# Substitutions in a minibinder against a rubredoxin-type protein

The target was the rubredoxin-type Fe(Cys)4 protein from Desulfocurvibacter africanus.

Target sequence: MTEKTSENMRQALADTSLEAARNSVLAKLAQKSERPNAARLLKALALADEAQARRILALARGKLGGLDDGLRDLAQRKAQEDALRLKQEQALAEGRATEAALFGQILQAGRSHAELLTDPDKSPPVLFVCQICGYLIHTEAPENCPVCQAVRERFDKVE

Starting binder: GPINLAPLPGYEGPPEQFKAIKRNIEILEKELKKVDSKELKEEFEKIKKRAEEVEEAYENKELSDEEIEELLEEISNDLHKLMFKIQRVMAQ

Co-folded model of the target and the binder:
Amino acid sequence: MTEKTSENMRQALADTSLEAARNSVLAKLAQKSERPNAARLLKALALADEAQARRILALARGKLGGLDDGLRDLAQRKAQEDALRLKQEQALAEGRATEAALFGQILQAGRSHAELLTDPDKSPPVLFVCQICGYLIHTEAPENCPVCQAVRERFDKVE
Amino acid sequence: GPINLAPLPGYEGPPEQFKAIKRNIEILEKELKKVDSKELKEEFEKIKKRAEEVEEAYENKELSDEEIEELLEEISNDLHKLMFKIQRVMAQ
């Protein structure tokens, strides 16, 4: 009984997280198709999915240790590059160059995350995040993202 | 280090997609000046000509937006293939 619920919770987390991303994309497609009411609904649904995922994770966090353990684990995961390099190599072997580039960009953005995770309490008071590839920089939003070329307007300020 | 190209913005229409393609062509043209390879430069010119033909078809309304987007996806993939070829040569 308890083991089934644990499996169901992991599945629900995966499902709600995927649905949030999917609904965010559908909202962009609805906007492109000039269907603003559908776009608004889909944006709200993505937020609802995120709230559900956060509730599932909140129930699990007592089993994950404290914040310091979480930060160390996150820094370690962001420093791991081998799986992404393998995925990039496999995509290239298949002639899937845009997917290979995506894996490389995830890797490069992850390096910018790992750099700041070395000492998270010394993180600058303002951060800029590329909404296209996730590159993170703390000085200013550049004219073009060095990872994916996104223009300055595509950077989100986090303060 | 790696050559970085813009992804094709799949959630925006052809005008934004053409901007990304033109940016990537500009980037690769600059990188190709650093490489002594006739074959890669010829491959680049073929892709560039194809991109110009697709833009002309778009401006003349010869193809639907969906047809243009499919062609630009192919061009984007070819530009990325060329990017990796250039990187390989530069690493030698």

All structures and binding effects below were computed, not observed in an experiment.

## L5I and A6K

With L5I and A6K, the binder ended up with worse predicted binding than the starting design, which remained the baseline. In the binder's N-terminal loop, the L5 backbone had hydrogen-bonded to target Q105, and A6 had rested against target Q149. Branching near the backbone or a long, charged lysine may have disturbed this loop, but the mutant could not be placed reliably enough to tell.

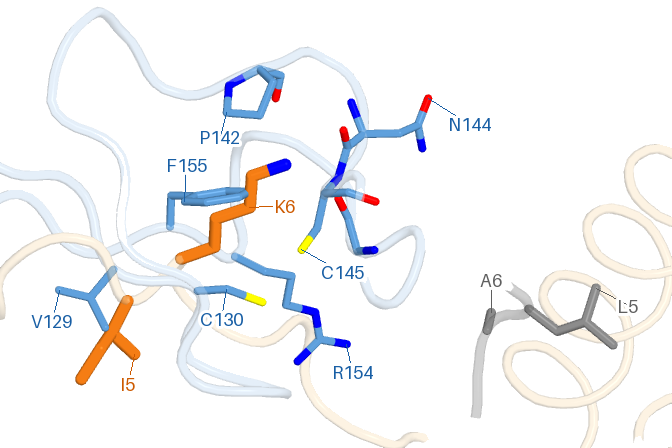
L5I and A6K overlaid on the baseline pose, with old side chains gray, new ones orange and target residues blue, including C130, N144, C145 and R154. Each close-up shows one of several predicted models, with close polar atoms joined by dashes; only those that persist from model to model count as bonds in the text.

## N4D and N77L

With N4D and N77L in place, predicted binding fell sharply. Binder N4 had hydrogen-bonded to target Q108 and the P146 backbone, while binder N77, on helix 3, had bonded to the backbone of target A97 and T98. Neither new side chain can ordinarily donate a hydrogen bond, a possible cause, though no dependable pose emerged.

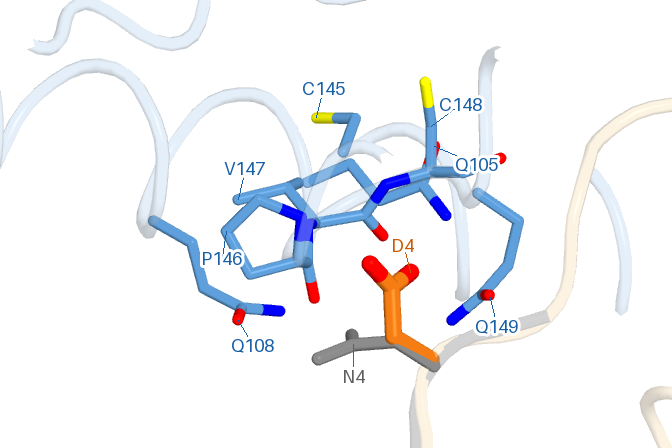
N4D overlaid on the baseline pose, with target Q108, P146, V147 and Q149.

## N4G and R23T

There was reason to expect that N4G and R23T made binding weaker. Binder G4 kept the backbone hydrogen bond to target Q149 but lost asparagine's contacts with Q108, P146 and V147. On binder helix 1, T23 only grazed Q149, where arginine had made a hydrogen bond. Either loss could have outweighed a new contact between binder F84 and target Q88.

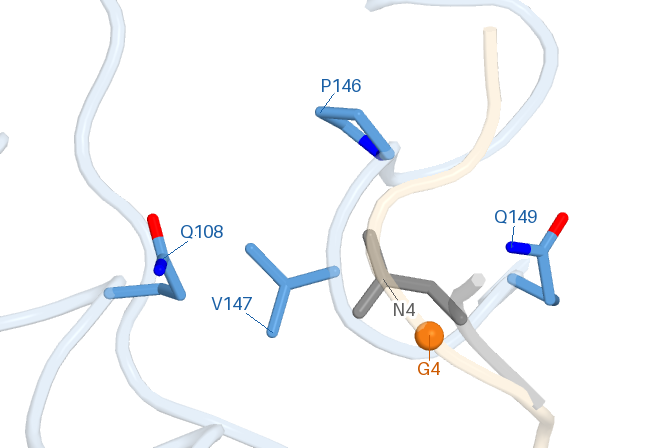
N4G with target Q108, P146, V147 and Q149.

## E12K and N77D

E12K and N77D left predicted binding about as it was, and the baseline stood. Binder K12 put a positive charge beside target R154 in place of a salt bridge. Binder D77 hydrogen-bonded to target T98 but lost the bonds to the target backbone. These contacts did not explain the level result, though an exposed salt bridge is often worth little.

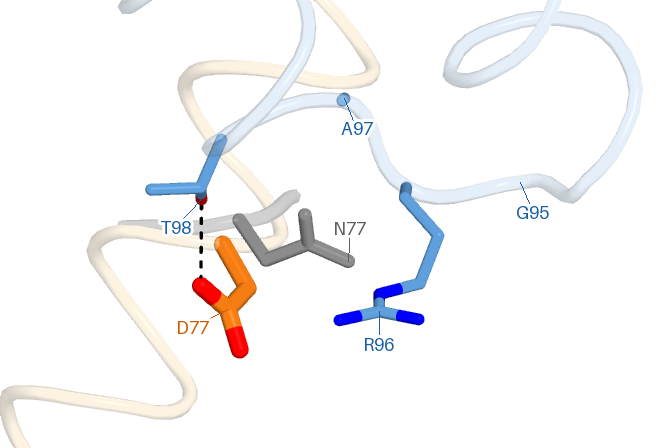
N77D with target G95, R96, A97 and T98.

## Y11L and N77E

As for Y11L and N77E, the binder ended up binding better in the prediction, and this mutant became the baseline. In the binder loop, L11 lay against target V25, K28 and L29, as tyrosine had. Binder E77 kept the bonds to the backbone of target A97 and T98 and added a hydrogen bond to T98, despite approaching negatively charged E99. Either a better aliphatic fit or the added bond could have helped.

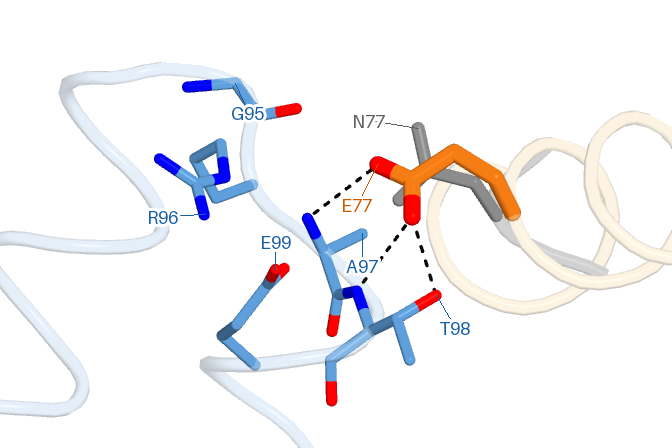
N77E with target A97, T98 and E99.

## L11Y and R50K

With L11Y and R50K in place, modelled binding fell. The restored tyrosine met the same target residues, V25, K28 and L29, while binder position 50, on helix 2, had no lasting target contact in either form. That pointed to leucine suiting this patch better than an aromatic ring, although an indirect effect of R50K remained possible.

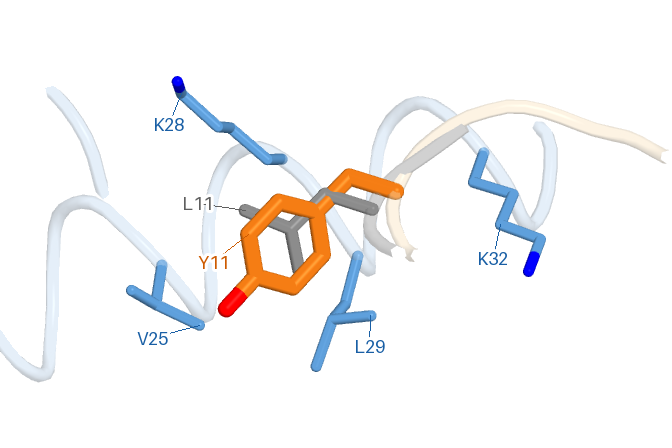
L11Y with target V25, K28, L29 and K32.

## A6G and L11I

A6G and L11I were expected to make binding weaker. Without alanine's methyl group, binder G6 only brushed target C148 and Q149, and it may have loosened the loop. Binder I11 still reached target K28 and L29 but missed V25, suggesting that shape mattered there as well as hydrophobicity.

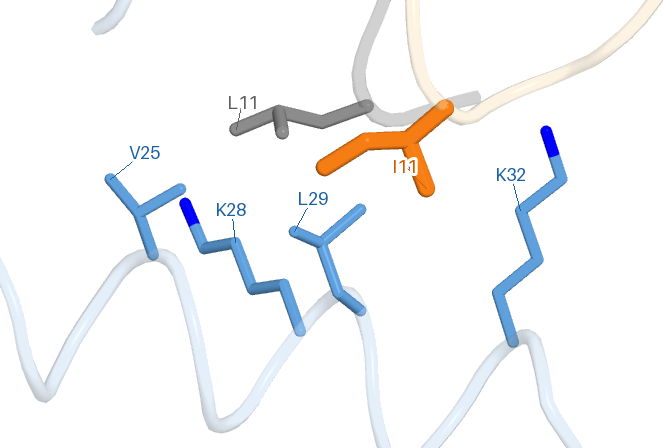
L11I with target V25, K28, L29 and K32.

## Q17S and R23K

What Q17S and R23K did to predicted binding was weaken it greatly. On binder helix 1, Q17 had hardly reached target K32, whereas R23 had hydrogen-bonded to target Q149. Lysine keeps the charge but lacks arginine's flat array of donors, making it the likelier culprit. With no trustworthy pose for the mutant, that remained a guess.

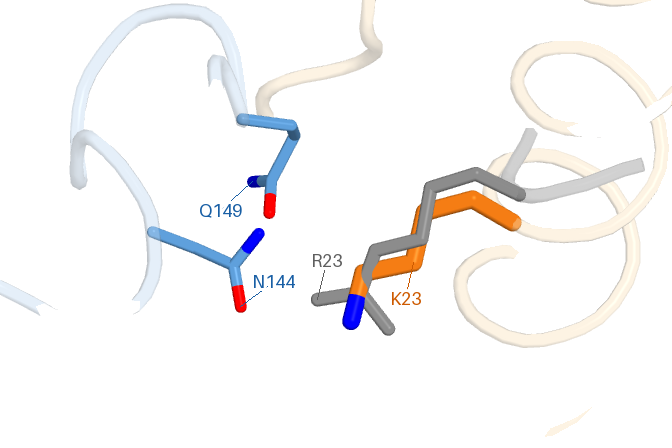
R23K with target N144 and Q149.

## P2E and R23H

The mutant carrying P2E and R23H ended up with worse computed binding. Binder E2 formed a hydrogen bond to target Q108, which proline had only skimmed, and binder H23 both hydrogen-bonded to and leaned against target Q149. The contacts looked no poorer, so they did not account for the decline.

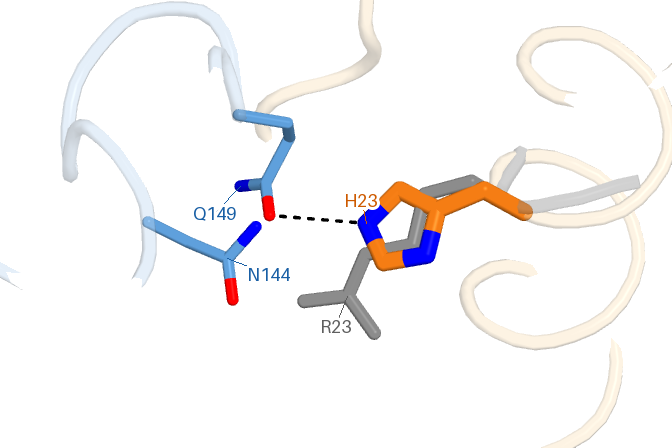
R23H with target N144 and Q149.

## E12D and F84E

With E12D and F84E in place, predicted binding dropped. Binder D12 preserved the contacts with target K32 and R154. On helix 3, binder F84 had covered target L92, A97, A100 and A101, but glutamate reached only L92, and binder E77 lost its hydrogen bonds to A97 and T98. Putting a charge on this nonpolar patch was probably the larger cost.

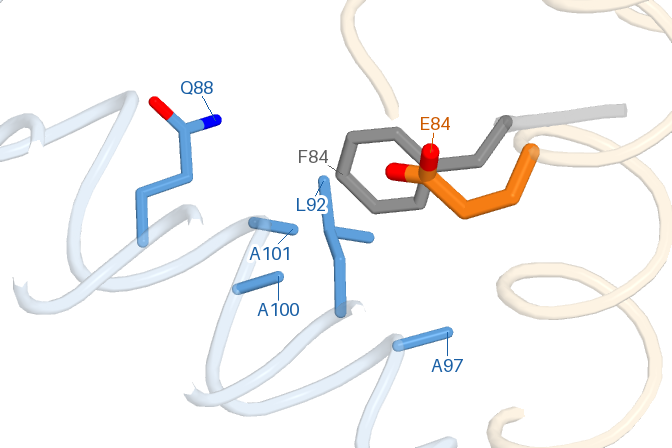
F84E with target L92, A97, A100 and A101.

## P7I and I27L

There was reason to expect that P7I and I27L made binding much stronger, and both joined the baseline. In the binder loop, P7 had sat against target C148, whereas I7 nestled against target L102 and Q105. On helix 1, binder L27 kept isoleucine's contact with target Q149. The new hydrophobic packing at L102 was the more obvious explanation, but neither substitution was tried alone.

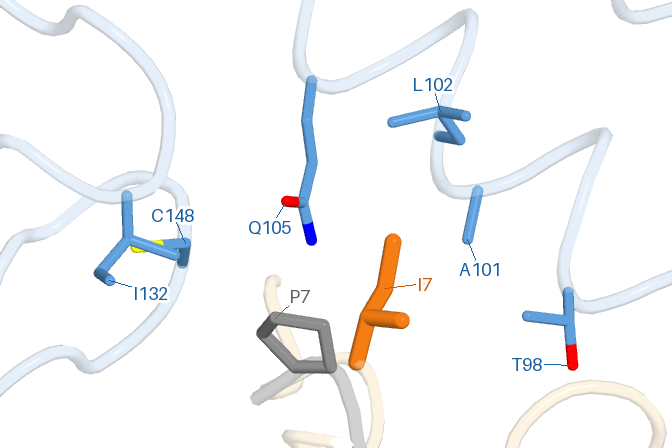
P7I with target L102, Q105 and C148.

## R23T and F84M

R23T and F84M weakened modelled binding severely. Binder T23 still touched target Q149 but made no hydrogen bond to it. Binder M84 held target L92 and A97 while giving up A100 and A101, and binder H80 also lost A101. A flexible hydrophobic chain seemed unable to cover what the ring had, though the lost hydrogen bond may have mattered too.

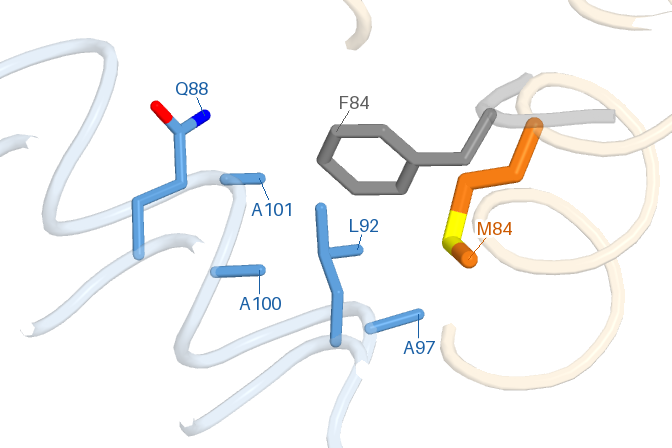
F84M with target L92, A97, A100 and A101.

## E77H and F84L

As for E77H and F84L, the binder ended up with far worse predicted binding. Binder H77 traded the bonds to target A97 and T98 for one to the G95 backbone, and binder L84 reached only target L92. Binder H80 lost target A97 and A101, and binder K81 lost A97, suggesting that the pair loosened this whole face of helix 3.

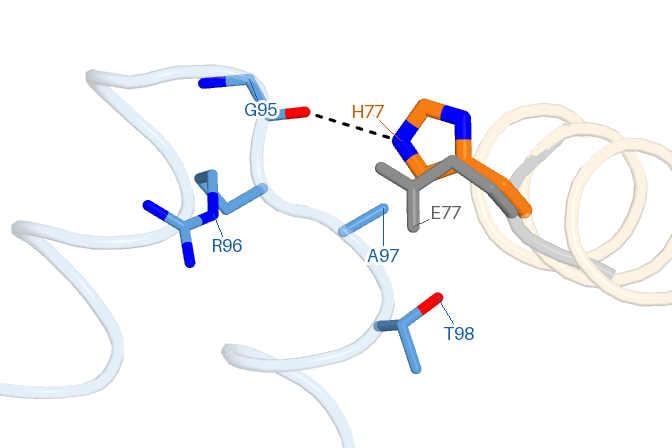
E77H with target G95, R96, A97 and T98.

## L11F and Q17T

With L11F and Q17T in place, computed binding fell. Binder F11 still lay on target V25, K28 and L29, and binder T17 made no persistent contact. Nearby, target K32 lost its hydrogen bond to the binder's E12 backbone and its salt bridge with binder E69. The bulkier ring may have shifted the loop, consistent with tyrosine also appearing less suitable than leucine.

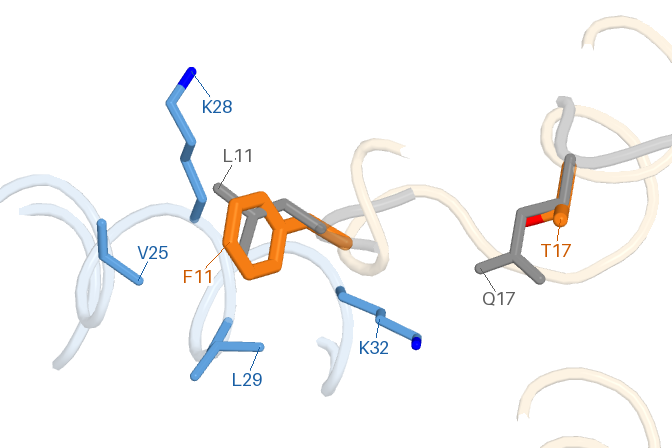
L11F and Q17T with target V25, K28, L29 and K32.

## A6V and E12D

A6V and E12D were expected to make binding weaker. Binder V6 stayed against target Q149, but the shorter D12 side chain missed target R154 this time. Binder G10 also lost its backbone bond to target K32, and binder R23 its packing against Q149. Valine may have crowded the loop, since losing the salt bridge had been tolerated in the E12K mutant.

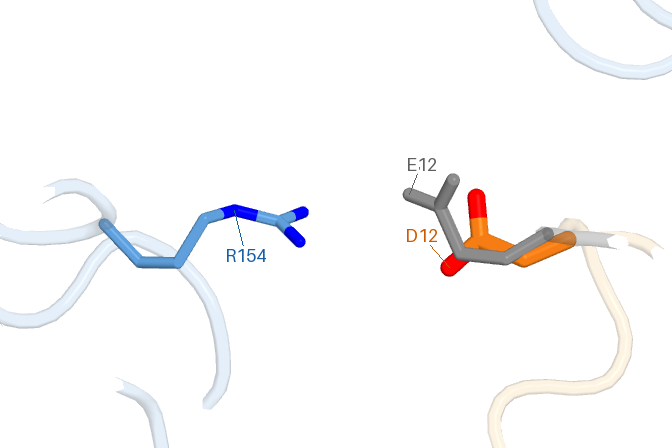
E12D with target R154.

## G10T and E77A

G10T and E77A left predicted binding roughly unchanged, and neither was kept. Binder T10 retained the hydrogen bond to target K32, which needed only its backbone. Binder A77 gave up glutamate's hydrogen bonds and scarcely met target A97 and T98. Perhaps those bonds had only just repaid the cost of desolvating a carboxylate near target E99.

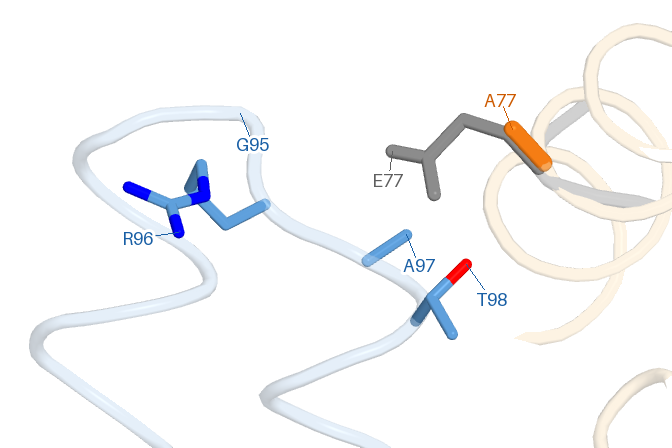
E77A with target G95, R96, A97 and T98.

## L27F and E77D

With L27F and E77D, the binder ended up binding worse in the prediction. Binder F27 made only glancing contact with target Q149, and binder A6 and R23 lost hold of that residue too. Binder D77 kept only a hydrogen bond to target T98. Since aspartate and alanine had seemed tolerable at position 77, disruption around Q149 by the larger ring was the likelier cause.

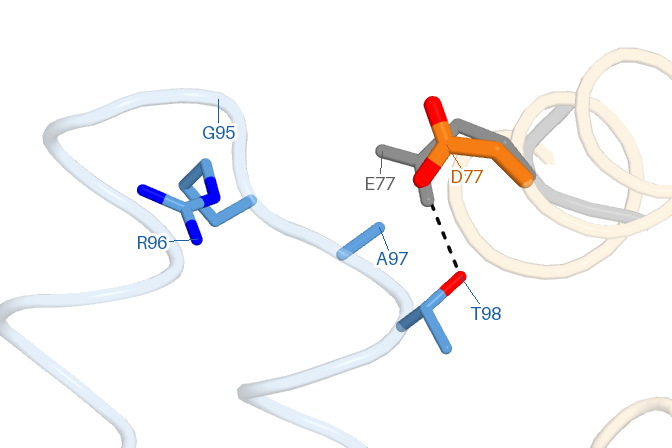
E77D with target G95, R96, A97 and T98.

## The final design and what the target wants

The best design carried P7I, Y11L, I27L and N77E. It was predicted to bind far better than the starting design, with a confidently modelled interface.

Final binder: GPINLAILPGLEGPPEQFKAIKRNIELLEKELKKVDSKELKEEFEKIKKRAEEVEEAYENKELSDEEIEELLEEISEDLHKLMFKIQRVMAQ

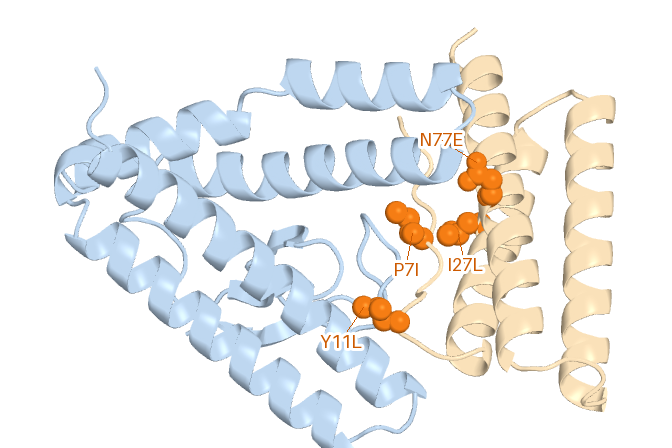
The whole final complex, with the target pale blue, the binder pale orange and side chains that differ from the start as orange spheres.

The predictions favored well-fitted nonpolar side chains on the binder: isoleucine at 7 against target L102 and Q105, leucine at 11 against target V25, K28 and L29, and phenylalanine at 84 across target L92, A97, A100 and A101. Around target Q149, they favored binder N4 and R23 for hydrogen bonding, with a small alanine at 6 and an aliphatic residue at 27. Binder positions 12 and 77 seemed more forgiving than their polar contacts suggested.

Because substitutions came in pairs, these individual preferences were inferences. With that caveat, the predictions argued against replacing binder N4 or R23, putting glycine or a larger residue at 6, an aromatic ring at 11 or 27, or isoleucine at 11, and trading the ring at 84 for a charged or aliphatic side chain.